The binder covers a patch of the bacterial putative N-acetyltransferase YafP that spans helices, strands and loops, mixing charged side chains with aromatic and aliphatic ones. All structures and outcomes here are computational predictions; none comes from an assay.

Target sequence: MHEKNQIEIRSATVADYDALADVMFDAVRHGPSAYTEEQRQAWVPQPRRGVDWVERLSSQSIFVAANSSEVVGFMSLAEAGYIDFAYIRPSAQGTGVFRRLYESIEKLSQQNGETRLWVHASLMAQPAFAAMGFAIKKKEVVQIGEQSLDRFEMEKRIGIH

Starting binder, an 82-residue miniprotein and the first lead: MTFEEFLEELREILREAGFAFRVTPEEREKFREIYEAYLDMRRRGVSLAEAYRELDRIFIRQGYDRDPAYILISAILELYRR

A model of the two together, with the target as the first chain:
């Protein structure tokens, strides 16, 4: 029996939080990257866990992409239209998962009355957000430990429904 | 604990974790707010979870990038546990 890798988009629960951290770690450390190993190590030295991680996520609306075996991606919406996380495992990249997660975020934002979405995108994420219609507003250099990482503040105006 | 002692304790915690810590002249007022919040939370005896939330709100309002803020809050909470 050949089971296709069927990916469902759903809301996260607290039980997903460790898996979300694993997705972030996988995406940053194992995926294609314009950052050096030293930069990636400083950014995500290990999968996040514990009280700090739970509290970071608990105030956000989070959509996950999952198949029958594992969570493969997630995207989160914080206050004021801010997209805090957008990560997809390398094994699931290029399969339309980013767009599906984003569409859920955009729909929720419109329901909440937001007219603007914005994000701080990594070098790898910038093209994906550009494809969703975001524009670069500011190029930034972020200091993490002894490393400097290029980032982009990006935004998109969205319609009210 | 004085403001300078607070900064030095954070520097030591971050250094042990492999992170450089420096406060530019422009950032000193921002860190003074964080220090005052730390003292207030310690006086009130708030839980680690509440302390995280209060600190995170301050870092967001101050415009810190979310990844450095996560690292800084973790260091402050390590100090808070001591």

Problem: Does Y70A make the binder a weaker partner for the target?

Solution: Yes, far weaker by prediction. In the binder's fourth helix, Tyr70 rests against the target's Arg48, Asp52 and Trp53. Alanine's methyl probably cannot fill the ring's space, and no reliable pose emerges.

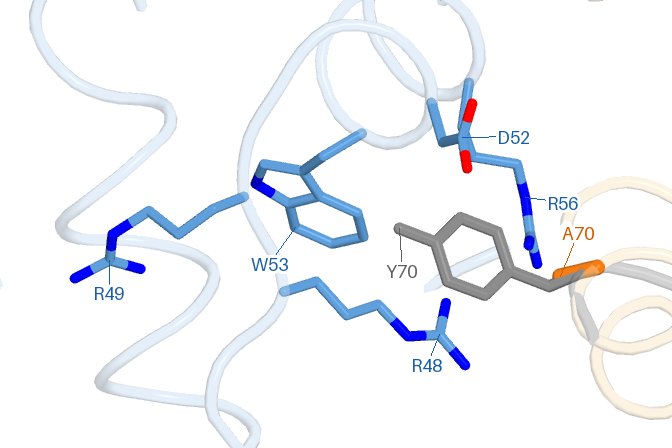
Y70A overlaid on the earlier pose, with the old side chain gray, the new one orange and target residues, including Arg48, Asp52 and Trp53, blue. Only one of the repeated predictions is pictured each time, with dashes for its possible hydrogen bonds; the text counts only contacts that most of the models share.

Problem: Does A20S tend to improve or spoil binding?

Solution: Neither, in the prediction. Binder loop residue Ala20 touches the target's Glu146. Serine adds a hydrogen bond to it, which may do little more than replace one to water.

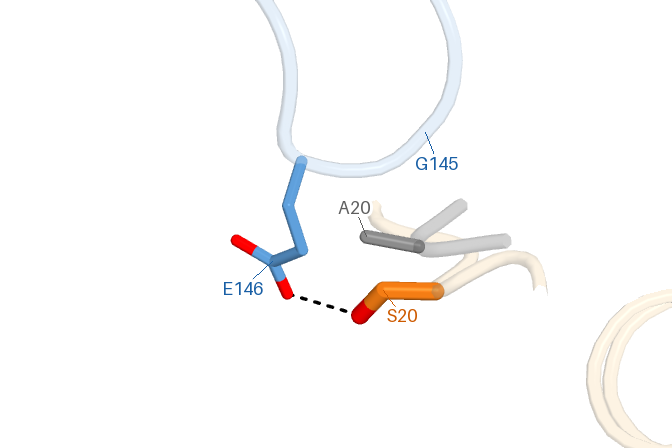
A20S beside target Gly145 and Glu146.

Problem: Would the D65E mutant bind more weakly or more strongly than the current lead?

Solution: More strongly, by prediction, so it becomes the lead. Binder loop residue Asp65 touches the target's Val142 and pairs with Arg151, but lies near the like-charged Glu140. The longer glutamate keeps both contacts, escapes Glu140 and hydrogen-bonds to the target's His120. Better placement of the charge may explain the gain.

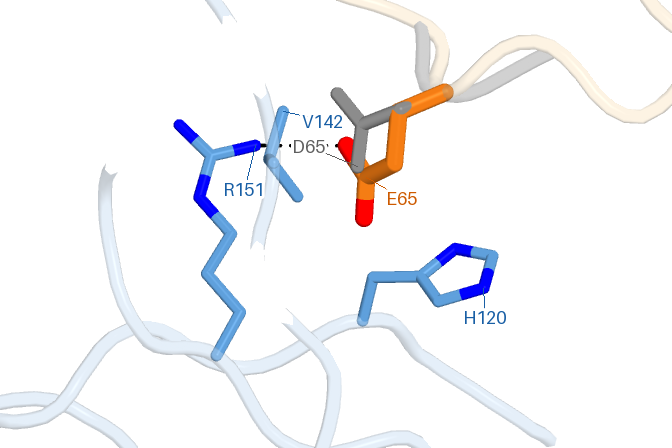
D65E with target His120, Val142 and Arg151.

Problem: How would Y70F change engagement with the target?

Solution: Predicted engagement weakens sharply, with no dependable pose. The binder's Tyr70 hydrogen-bonds to the backbone of target Trp53. Phenylalanine lacks the hydroxyl, which may help seat the ring in this lead.

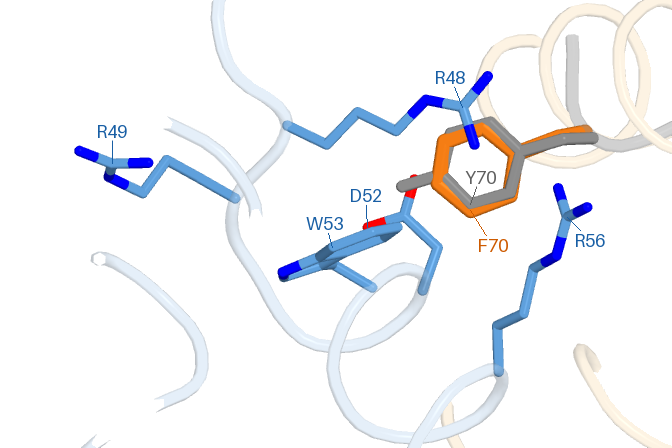
Y70F near target Arg48, Asp52 and Trp53.

Problem: Does A17M make the binder stick better?

Solution: No, predicted binding stays roughly level. Neither residue at this first-helix position makes steady target contact. The bond from binder Glu65 to target His120 disappears without apparent cost.

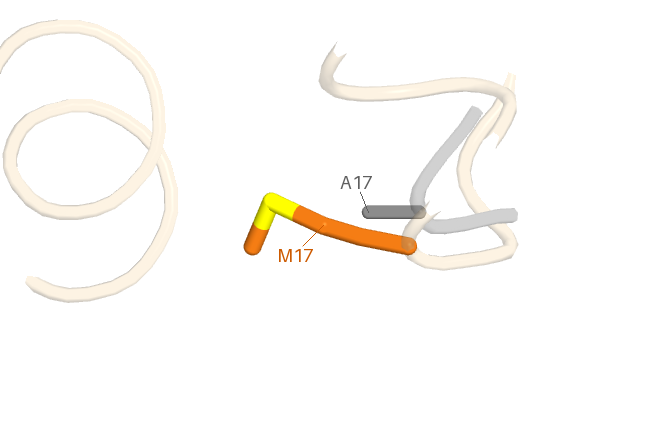
A17M, with no target residue close enough to draw.

Problem: Is the Y52N mutant a weaker binder?

Solution: Yes, it is predicted to be much weaker. Tyr52, in the binder's third helix, lies against the target's Asp52, Glu55 and Arg56. Asparagine likely covers too little of these side chains, and the model finds no convincing pose.

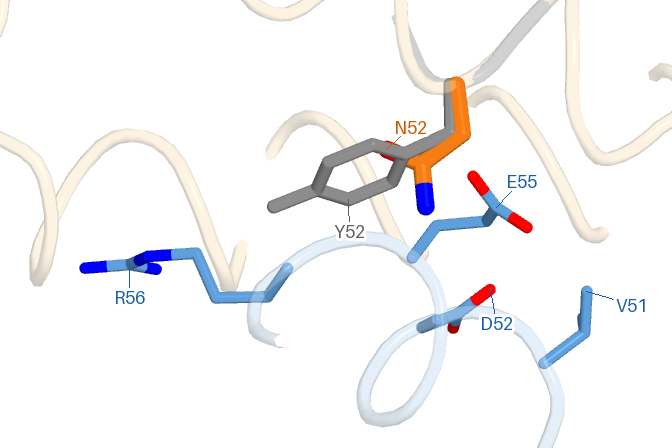
Y52N overlaid on the earlier pose, near target Asp52, Glu55 and Arg56.

Problem: Does D67E help or harm binding?

Solution: It harms predicted binding greatly, leaving the pose uncertain. Asp67, in the binder's fourth helix, hydrogen-bonds to the target's Trp43 and forms salt bridges with Arg48 and Arg151. Glutamate keeps the charge, but its extra methylene probably misaligns the carboxylate.

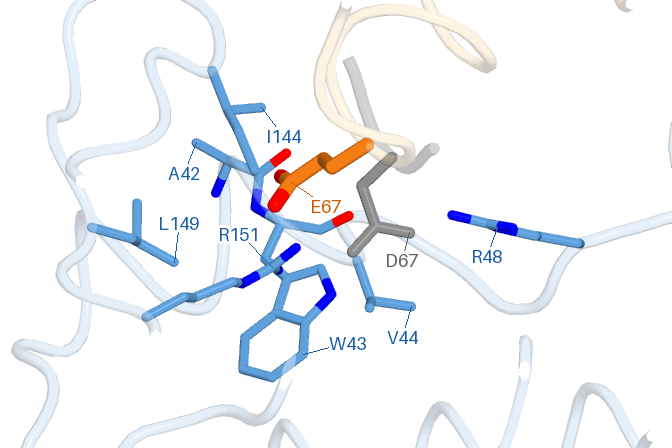
D67E overlaid on the earlier pose, among target Trp43, Arg48 and Arg151.

Problem: Would P68A bind more weakly or more strongly than the current lead?

Solution: More strongly, the model suggests, and it takes the lead. Early in the binder's fourth helix, Pro68 touches the target's Val142 and Ile144; alanine keeps only Ile144. Binder Glu65 also leaves target His120, and binder Arg66 stops packing against target Arg56. These losses do not explain the gain, though removing proline may let the backbone settle.

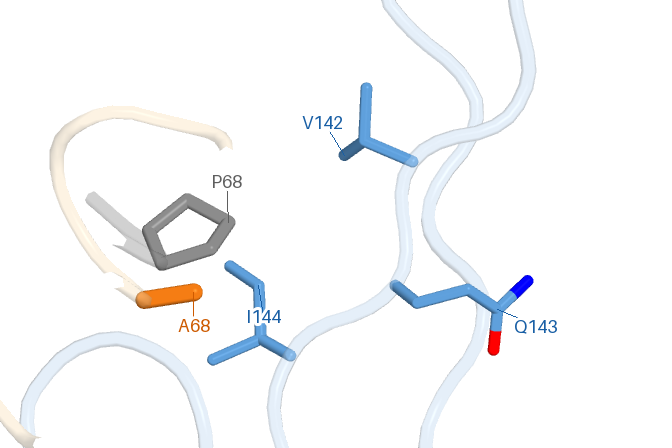
P68A beside target Val142 and Ile144.

Problem: How would E65W, D67E and Y70N together change engagement?

Solution: Computed engagement falls steeply, with no trustworthy pose. Tryptophan removes the charge that pairs with the target's Arg151, glutamate lengthens the acid between its Arg48 and Arg151, and asparagine removes the ring against its Trp53. D67E is damaging alone, but each edit's share here is unknown.

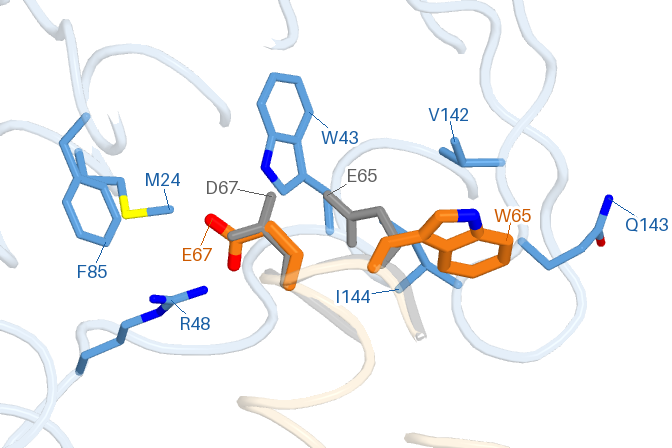
D67E and E65W overlaid on the earlier pose, near target Trp43, Arg48 and Val142.

Problem: Does A20D make the binder stick better?

Solution: No, predicted binding hardly moves. Aspartate still touches the target's Glu146, now bringing like charges together, while a few packing contacts shift elsewhere. Water may screen the repulsion at this loop.

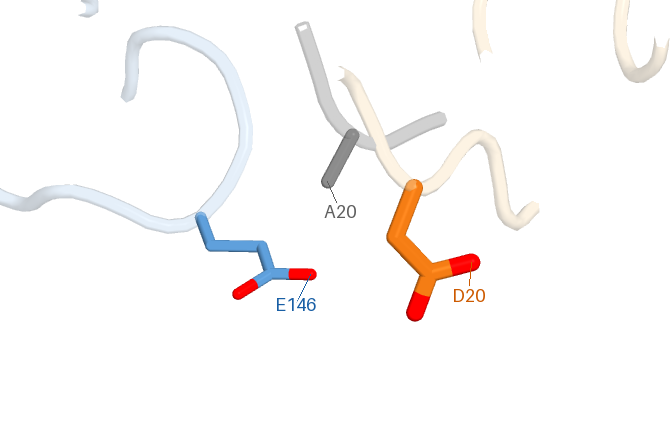
A20D beside target Glu146.

Problem: Does Y70F weaken the current lead, which now carries Ala68?

Solution: Yes, predicted binding is weaker, though a pose survives this time. The ring still meets the target's Arg48, Asp52, Trp53 and Arg56, but the hydrogen bond to the Trp53 backbone is gone, plausibly explaining the decline.

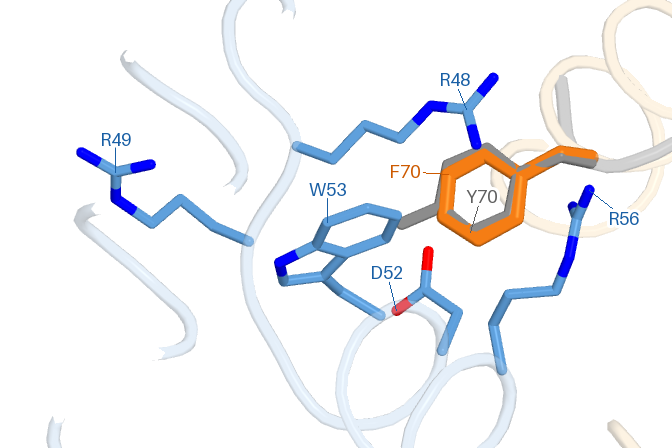
Y70F among target Arg48, Asp52, Trp53 and Arg56.

Problem: Do A17M and G18N together improve or spoil binding?

Solution: They improve predicted binding, and both are carried forward. Where the binder's first helix ends, Met17 grazes the target's Pro45 and Gln46 instead of Gln41 and Pro45, while Asn18, like glycine, only brushes Gln41. Binder Tyr70 gains a hydrogen bond to target Asp52. A17M alone is neutral on an earlier lead, but G18N is never isolated, so the credit stays with the pair.

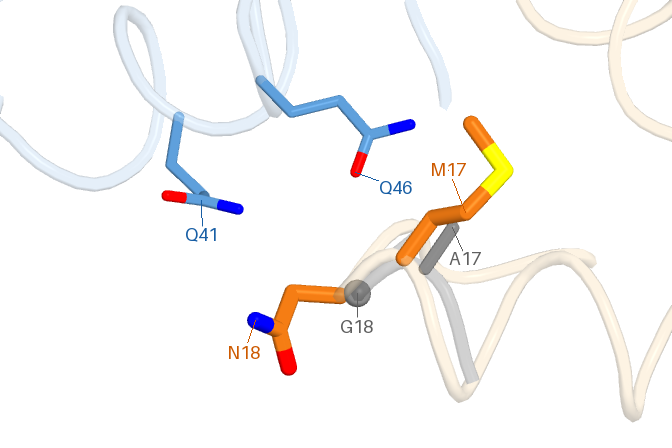
A17M and G18N near target Gln41 and Gln46.

Problem: Would a mutant with L48A, Y52E and S74T bind more weakly or more strongly?

Solution: Far more weakly, by prediction, and no clear pose forms. Alanine shortens the third-helix leucine touching the target's Val51, glutamate replaces a ring with negative charge beside its Asp52 and Glu55, and threonine adds a methyl to the fourth-helix serine bonded to its Asp52. Repulsion is a plausible cause, but the effects cannot be separated.

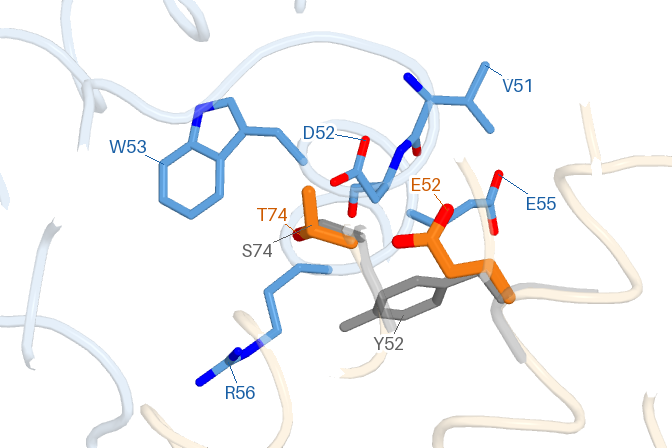
Y52E and S74T overlaid on the earlier pose, near target Asp52, Glu55 and Arg56.

Problem: How would T24R, Y35H and I71N change engagement?

Solution: Predicted engagement strengthens, giving a new lead. Unlike threonine, the binder's Arg24 reaches from its loop to hydrogen-bond with the backbone of target Gly145. Fourth-helix Asn71 keeps isoleucine's contact with target Pro45 and adds a bond to the Ala42 backbone. Second-helix position 35 makes no steady contact either way. The new bonds may jointly outweigh the loss of contacts from binder Ala20 and Arg22 to target Glu146.

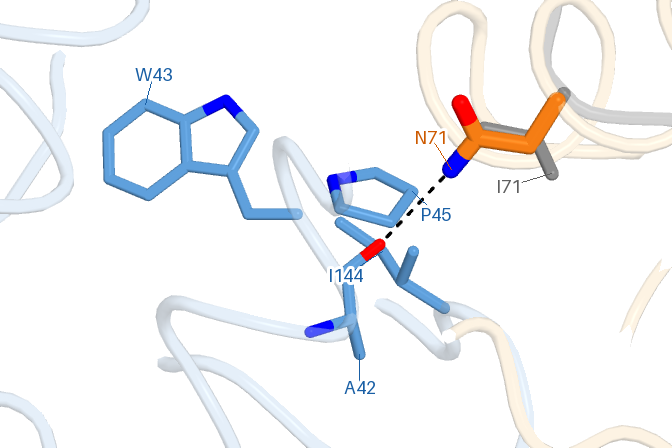
I71N near target Ala42, Trp43 and Pro45.

Problem: Does R81G make the binder stick better?

Solution: No, computed binding is about the same. Neither arginine nor glycine has lasting target contact at this far end of the binder's fourth helix.

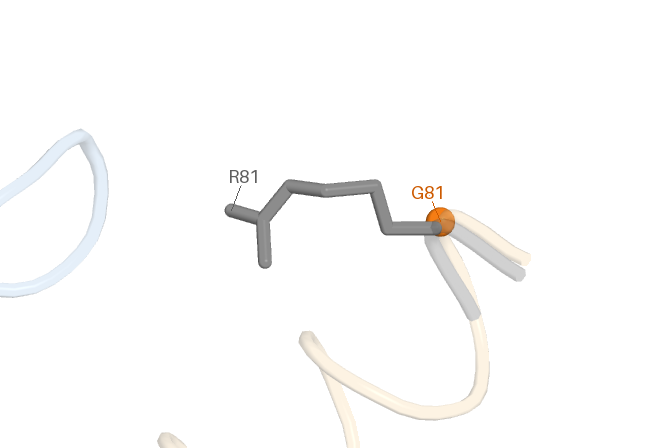
R81G, with no target residue within drawing range.

Problem: Do I13V, A20S and Y70F together make a weaker binder?

Solution: Not weaker, just equivalent in the prediction. First-helix position 13 stays off the target, and position 20 still skims its Gly145 and Glu146. Phe70 keeps the ring packing but loses the hydrogen bonds to target Asp52 and Trp53, while binder Asn71 gains one to the target's Trp43 backbone. The accompanying edits or this lead's added contacts may compensate for the hydroxyl.

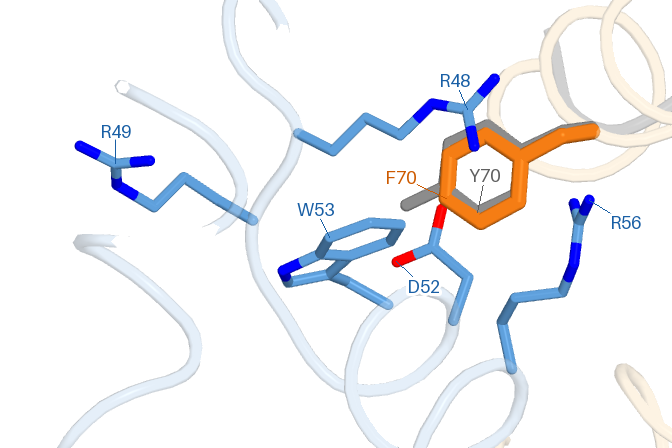
Y70F near target Arg48, Asp52 and Trp53.

Problem: Do N18L and Y52N tend to improve or spoil binding?

Solution: They spoil predicted binding. Binder Leu18 keeps the backbone hydrogen bond to the target's Gln41 but loses asparagine's packing there. Binder Asn52 touches the target's Asp52 and Glu55 but no longer Arg56. Reduced coverage fits the earlier Y52N result, although N18L may contribute.

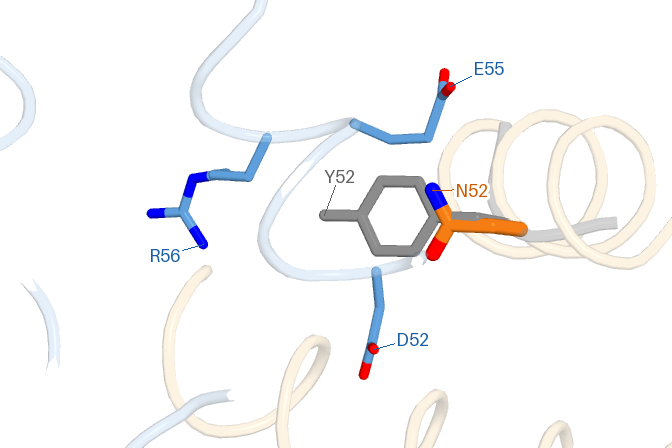
Y52N beside target Asp52, Glu55 and Arg56.

The best design carries A17M, G18N, T24R, Y35H, D65E, P68A and I71N. It is predicted to bind far better than the starting design, with a confidently modelled interface.

Final sequence: MTFEEFLEELREILREMNFAFRVRPEEREKFREIHEAYLDMRRRGVSLAEAYRELDRIFIRQGYERDAAYNLISAILELYRR

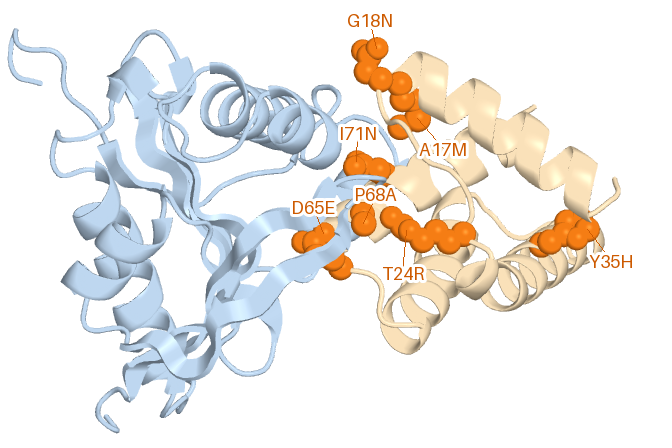
The final complex, with the target pale blue, the binder pale orange and side chains that differ from the start as orange spheres.

The predictions favor two aromatic binder residues against the target's helical surface: Tyr52 across Asp52, Glu55 and Arg56, and Tyr70 against Arg48, Asp52 and Trp53. The Tyr70 hydroxyl matters in some backgrounds, so tyrosine is safer than phenylalanine. They also favor acids of specific lengths: aspartate at binder position 67, between the target's Trp43, Arg48 and Arg151, and glutamate at 65, reaching its Arg151.

Around this core, alanine is preferred to proline at binder position 68. Met17 with Asn18, and the backbone-bonding Arg24 and Asn71, are supported only as parts of combined edits. Binder positions 20 and 81 tolerate the changes tried. The predictions argue against shrinking either tyrosine, lengthening Asp67 and, less certainly, placing an acid at binder position 52 beside the target's own acids.